Nanobody substitutions against a bacterial ABC transporter ATP-binding protein

The starting design is a 116-residue nanobody set against the ATP-binding protein of a bacterial ABC transport system. The structures and outcomes described here are a structural model's predictions, plausible but untested by experiment.

Target sequence: MAENLIEVRNLVTSYGRRVIHKGISFDVKKGEIFAIIGGSGAGKSTLLRVLLLLKEPDKGEVIFGGYDISRLSEAQKQQLRNRMGVLFQSDALFSSITVGDNIVYSIVKRKRVPPWIACEMAMVKLQLANLGVDAFSMYPGELSGGMKKKAALARALALDPDVLFLDEPTSGLDPISADEFDRTIRQIVDIMGITVVMITHDLPSLLICDRVAVLAQGELVYCGSPQGLPEVGDPWVRQLVSGERGRRFLIGT

Starting nanobody: QVQLQESGGGLVQAGGSLRLSCVASGRISDDSEMVWFRQAPGKERKFVAAILDVRTSYAESVKGRFTISRDNAKNTVHLQMNSLKPEDTAVYYCHSQDADTGEEYWGKGTQVTVSS

A model of the two together, with the target as the first chain:
Amino acid sequence: MAENLIEVRNLVTSYGRRVIHKGISFDVKKGEIFAIIGGSGAGKSTLLRVLLLLKEPDKGEVIFGGYDISRLSEAQKQQLRNRMGVLFQSDALFSSITVGDNIVYSIVKRKRVPPWIACEMAMVKLQLANLGVDAFSMYPGELSGGMKKKAALARALALDPDVLFLDEPTSGLDPISADEFDRTIRQIVDIMGITVVMITHDLPSLLICDRVAVLAQGELVYCGSPQGLPEVGDPWVRQLVSGERGRRFLIGT
Amino acid sequence: QVQLQESGGGLVQAGGSLRLSCVASGRISDDSEMVWFRQAPGKERKFVAAILDVRTSYAESVKGRFTISRDNAKNTVHLQMNSLKPEDTAVYYCHSQDADTGEEYWGKGTQVTVSS
Repeated sequence: MAENLIEVRNLVTSYGRRVIHKGISFDVKKGEIFAIIGGSGAGKSTLLRVLLLLKEPDKGEVIFGGYDISRLSEAQKQQLRNRMGVLFQSDALFSSITVGDNIVYSIVKRKRVPPWIACEMAMVKLQLANLGVDAFSMYPGELSGGMKKKAALARALALDPDVLFLDEPTSGLDPISADEFDRTIRQIVDIMGITVVMITHDLPSLLICDRVAVLAQGELVYCGSPQGLPEVGDPWVRQLVSGERGRRFLIGT
Repeated sequence: QVQLQESGGGLVQAGGSLRLSCVASGRISDDSEMVWFRQAPGKERKFVAAILDVRTSYAESVKGRFTISRDNAKNTVHLQMNSLKPEDTAVYYCHSQDADTGEEYWGKGTQVTVSS
């Protein structure tokens, strides 16, 4: 039996008069890698912002670790965000400080620890992200794209989060680097039991995922194992799995 | 809501100087990094310089010639460009990204042209 970490019930969101989510429901179980996929404009980014407590829903409930987020003060929301790690598509690493200092900055901002302890924590997180300790002293501009993703992952892990949100984490990576990143995520989950929510359209990444939710035009049209995707009737899903990338995904399952 | 506006570009002869400014009109997070990028015609946008509080970083090609500074009272970042070379010719963009929300802000750019 897997306990839920996140529960979303009849979620409605909008920007002005434009409705984004039309009453979607799903859960994310503790310790799983949960993928969210969908076509452009399906509402994936807006959903991520709701889950990060950066956008309030118009209707519905979001329960995180047993807490209804609609009943939290801003201070309580910040405490909850400290239990979340985020890897944005753009990495969001500060260019003017080193990789190590990017991680230390996150720790010191949220925790009262001596700088030397924050440095030790940062070293551990670099190793968990499969980036060598030599990277501690490098600046983000000295890194390859794959190394930047690993550095951003290490920063996302800085506060030992309960859940890690990954926004298109393999976008822009060559296939070898993307596979390495996905393998690193699977290993972190297996070792630490952390929950992962991944927004992606990279079909090979679904091979490491436990469950996938499909968003189409503001509605949830599937939630289940990745192996069930070929049976989904949604036109976008059919197009996705019927292409060259879809054939490779199906063969690998 | 945040808008970034660059100014100070123009035509200058090699060896000359220019000072670029970037003014933010709107609320920016207290922990925002301000970055200058440049894009030559037909080339990819490239990092030039960044500032977070008092900490700075520079692309190797501009070290010793360019200086980035920040005036928090005026919500403004400056790029002092000395000893300009024809290869510095580009559109210069001001950029900021909130590390906590992932929101990105780009200016529209200012043209710098260095003649030989």

Residues are numbered sequentially along each chain, with no antibody scheme. The nanobody sits over the target loop that runs from S90 to I97. Its E33 in CDR1 hydrogen-bonds to that loop, framework F47 and CDR2 residues L52, R55 and S57 lie against its far end, and CDR3 residues Q97 and A99 meet the nearer part. On the neighboring target helices, K109 forms salt bridges with the nanobody's D31 and D100, R110 with D100, and R49 with E103. Each round makes substitutions in the baseline, the best design so far.

1. The nanobody takes D31->S in CDR1 and S57->D in CDR2. D31 hydrogen-bonds to and packs against target Y105 and forms a salt bridge with K109, while S57 rests on target S96. Predicted binding is reduced, so the starting design remains the baseline. S31 only grazes the target's F94 and K109, whereas D57 still meets S96. Losing the charge pair and hydrogen bond is the likelier cost, though the new acid at 57 may contribute.

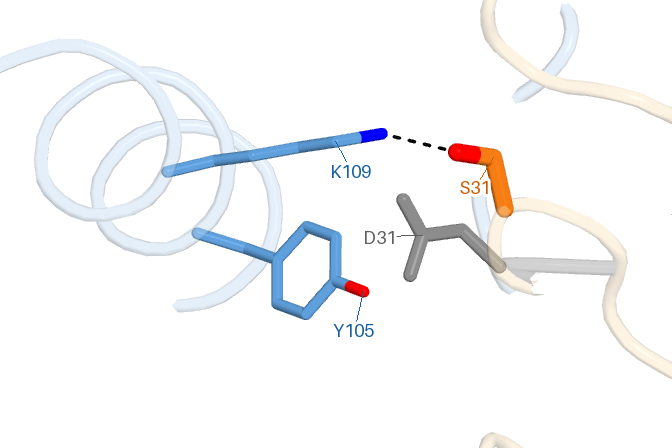
D31->S beside target Y105 and K109, with the old side chain in gray, the new one in orange and target residues in blue. Only one of the repeated predictions is pictured each time, with dashes for its possible hydrogen bonds; the text follows the consensus of the predictions, so the two can differ.

2. Next come E33->F and R55->H. E33 packs against target F94 and S95 and hydrogen-bonds to the backbone of S95 and S96 and to the S96 side chain; R55 lies against target I97. The variant scores far below the baseline in the model and is dropped. It cannot be placed reliably on the target, so there are no new contacts to read. A phenyl ring cannot replace the carboxylate's hydrogen bonds, which makes position 33 the main suspect.

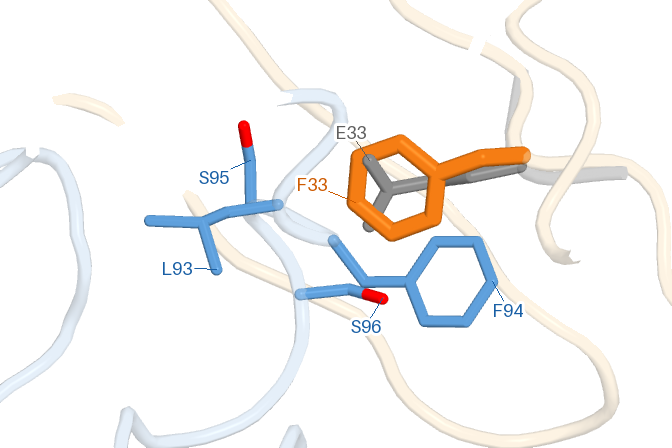
E33->F near target L93, F94, S95 and S96, with the variant laid onto the earlier pose.

3. This round pairs S57->F, beside target S96, with E103->D, which shortens the CDR3 acid paired with target R49. Predicted binding is improved, and both substitutions enter the baseline. F57 still rests on S96, and D103 keeps the salt bridge. The ring may cover more surface and the shorter acid may have less freedom to lose, but the unchanged partners leave the gain unexplained.

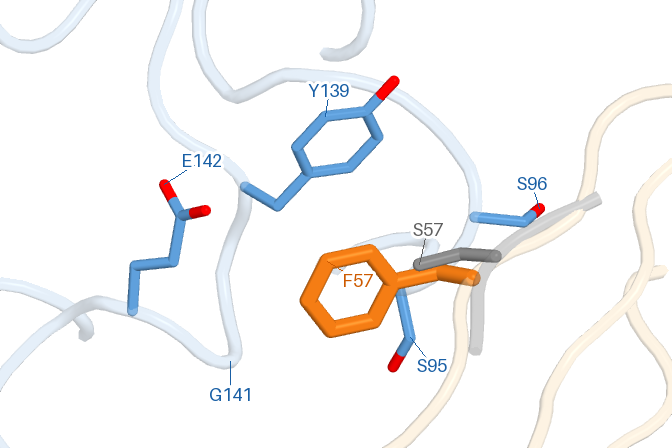
S57->F with target S95, S96, Y139, G141 and E142.

4. D31->R reverses the charge of the residue that engages target Y105 and K109, and F57->L replaces the ring on target S96. By the model, this variant is far less likely to bind, and neither change is kept. No dependable pose emerges. An arginine facing the target's lysine would plausibly turn attraction into repulsion, although the lost ring could matter too.

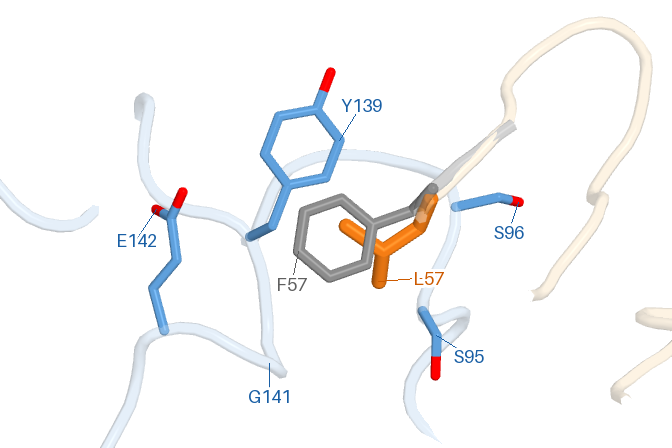
F57->L with target S95, S96, Y139, G141 and E142, the variant overlaid on the earlier pose.

5. E33->L puts a hydrocarbon in place of the acid bonded to target S95 and S96, while R55->T alters a residue that now only brushes target I97. The pair is predicted to diminish binding, and the baseline stands. L33 packs against the target's F94 and I97, T55 has no lasting contact, and the nanobody shifts. Its Q97 finds the backbone of target L93 and S95, and its F57 moves from target S96 to D101, but its D100 loses the salt bridge to target K109. The new contacts apparently do not make up for the old polar ones.

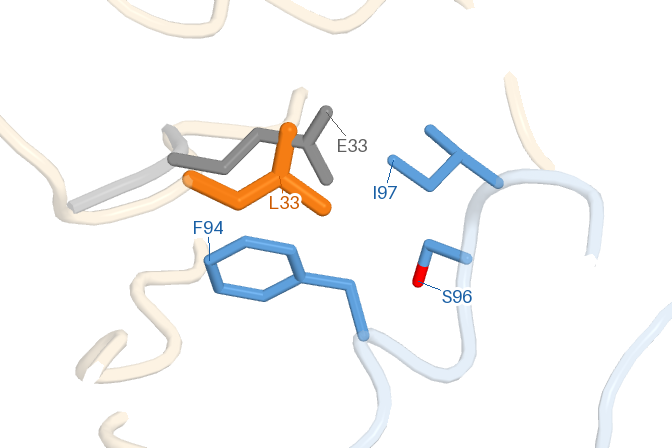
E33->L with target F94, S96 and I97, the old binder laid onto the new pose.

6. Two CDR3 residues change, Q97->L and E104->Q. The nanobody's Q97 packs against target A92, and E104 just reaches target S90. This design scores above the baseline in the model and replaces it. L97 covers both A92 and F94 of the target, and Q104 hydrogen-bonds to S90. Leucine suits that nonpolar patch and the amide suits a serine hydroxyl, so either or both could supply the gain.

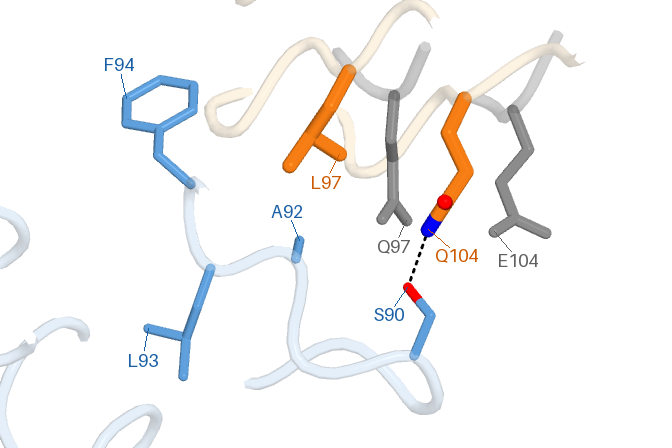
Q97->L and E104->Q with target S90, A92, L93 and F94.

7. R55->Y changes a residue that by now has no persistent target contact, and T101->S removes a methyl group from a CDR3 residue lying on target L54. Predicted binding is essentially unchanged, so the baseline is retained. Y55 also fails to engage, while S101 lightly brushes target R49, L54 and F88. The hydrogen bond to target Y105 passes from the nanobody's D53 to D31. Neither substituted side chain seems to bear much load.

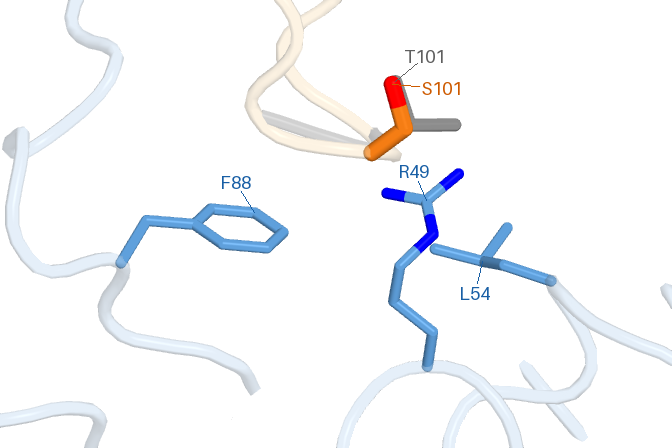
T101->S with target R49, L54 and F88.

8. A50->K lengthens a CDR2 residue that skims target S96, and D103->S removes the acid paired with target R49. The model ranks the variant far below the baseline, which is kept. K50 hydrogen-bonds to target S95 and packs against S95 and S96, but S103 hardly reaches R49. The lost salt bridge probably outweighs these additions, though burying a lysine against the loop may carry its own cost.

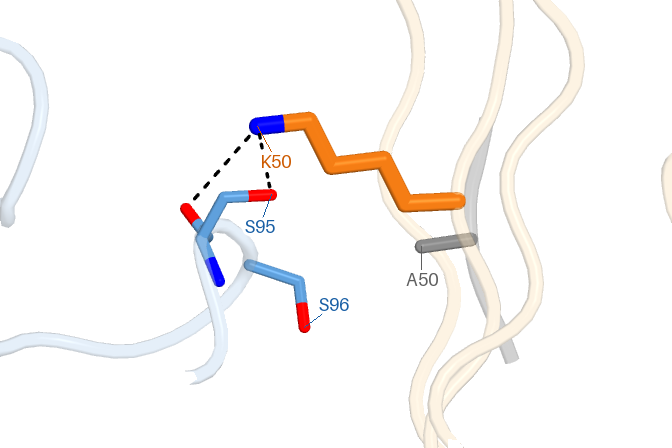
A50->K with target S95 and S96.

9. D103->T and Q104->K alter the nanobody's partners for target R49 and S90, respectively. Predicted binding is sharply reduced, and both are discarded. T103 makes no stable contact and K104 only grazes S90, although the nanobody's G102 backbone now bonds to that serine and its L97 reaches target L93. As in round 8, the salt bridge to R49 is gone, suggesting that a hydroxyl cannot stand in for the acid. The added positive charge may also be unwelcome.

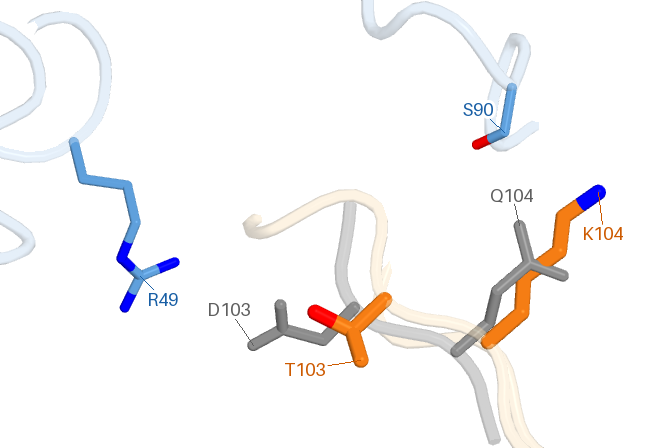
Q104->K and D103->T with target R49 and S90.

10. CDR2 receives L52->I and F57->Y. L52 packs against target F94, I97 and Y105, and F57 against target S96 and I97. Together they are predicted to boost binding, and the variant becomes the baseline. I52 keeps the same partners, while Y57 rests on I97 alone. The nanobody's D31 takes over the bond to target Y105 from D53, but that also happens in rounds 7 to 9 without an overall gain. A subtly better fit is possible; the contacts do not settle it.

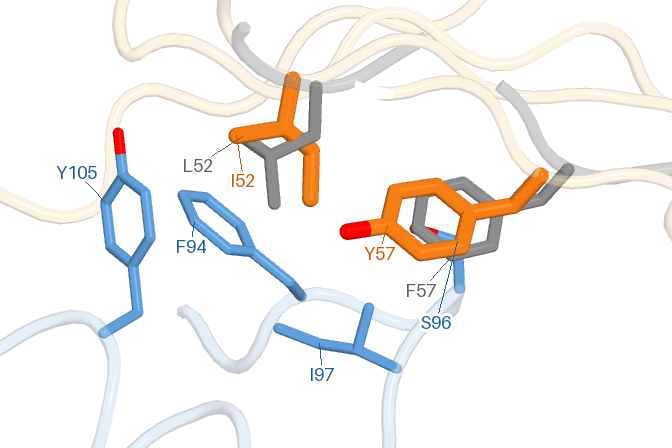
L52->I and F57->Y with target F94, S96, I97 and Y105.

11. I52->F enlarges the residue set among target F94, I97 and Y105, and Q104->H replaces the amide bonded to target S90. The modelled chance of binding falls steeply, leaving the baseline in place. F52 retains its partners, but H104 only brushes S90. The nanobody's E33 gains a hydrogen bond to target S95, while its F47 and D31 lose packing against target S96 and K109, respectively. The ring may push neighbors out of position, adding to the loss of the S90 bond.

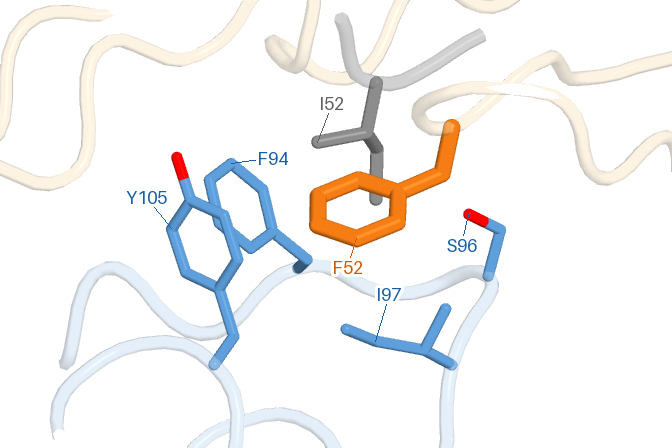
I52->F with target F94, S96, I97 and Y105.

12. D31->E extends the acid that engages target Y105 and K109, and A50->L adds bulk at the edge of target S96. Predicted binding drops a long way, and neither is adopted. The model finds no trustworthy placement. Since the charge is preserved, geometry is the probable issue: the longer acid may overshoot, or position 50, also enlarged in round 8, may have little room.

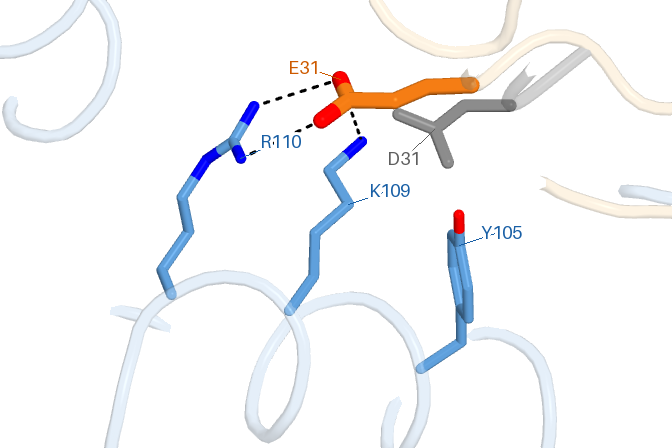
D31->E with target Y105, K109 and R110.

13. E33->D shortens the acid bonded to target S95 and S96, and V35->I enlarges a CDR1 residue in slight contact with target S95. Computed binding is greatly diminished, and the baseline holds. The pose is too uncertain to interpret. Aspartate may fall short of the loop's backbone, or isoleucine may crowd it.

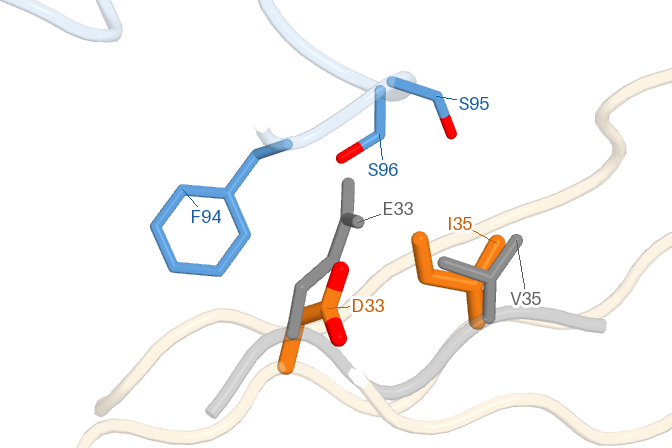
E33->D and V35->I with target F94, S95 and S96.

14. A99->F and G102->I place large hydrophobic groups in CDR3. A99 packs against target F94, while G102 skirts target F88, S90 and A92. The variant is much less likely to bind, by the model, and is set aside. Yet F99 reaches the target's F94, Y105 and S106, and I102 packs against its F88 and A92. The added contacts do not explain the loss; crowding, or a CDR3 turn that needs glycine's flexibility, might.

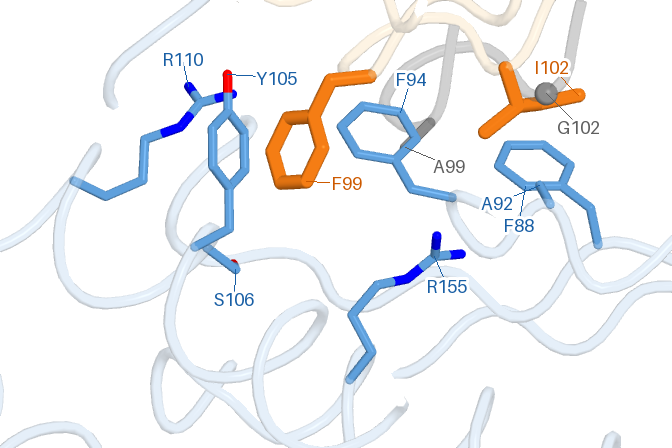
A99->F and G102->I with target F88, A92, F94, Y105, S106, R110 and R155.

15. Y57->R replaces the ring on target I97, and T101->N changes the residue on target L54. The model scores this far below the baseline, so neither is carried forward. R57 lies against target S96 and Y139 instead of I97, while N101 still meets L54. Giving up aromatic packing for a flexible, charged chain is a plausible cause, but the asparagine cannot be excluded.

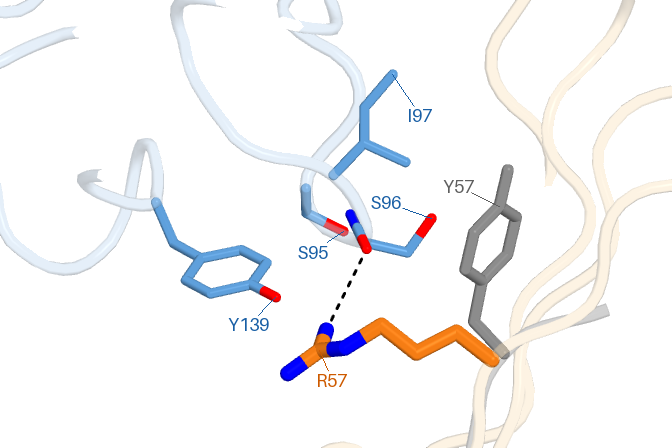
Y57->R with target S95, S96, I97 and Y139.

The best design is the one from round 10, carrying L52->I, S57->Y, Q97->L, E103->D and E104->Q. Its predicted binding is far better than that of the start, and the model places its interface with confidence.

Final nanobody: QVQLQESGGGLVQAGGSLRLSCVASGRISDDSEMVWFRQAPGKERKFVAAIIDVRTYYAESVKGRFTISRDNAKNTVHLQMNSLKPEDTAVYYCHSLDADTGDQYWGKGTQVTVSS

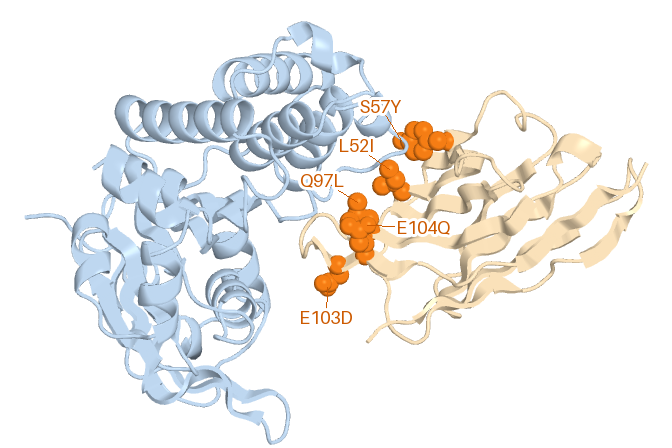
The whole final complex, with the target in pale blue, the nanobody in pale orange and the side chains that differ from the start as orange spheres.

The predictions favor a hydrophobic center surrounded by well-placed polar groups, though the paired substitutions make individual credit uncertain. In the center, the nanobody's I52, L97 and small A99 gather around target F94, with an aromatic residue at 57 on target I97 and F47 against target S96. Around it, the nanobody needs glutamate at 33 for target S95 and S96, and aspartates at 31, 100 and 103 for target K109, R110 and R49, although D100 itself is never varied. Glutamine at 104 suits target S90. Position 55 looks tolerant, and 101 appears to accept serine as well as threonine. What the model disfavors is removing or reversing the interface acids, changing the reach of D31 or E33, introducing positive charge, and adding bulk at nanobody positions 35, 50, 52, 99 or 102, even when that adds contacts.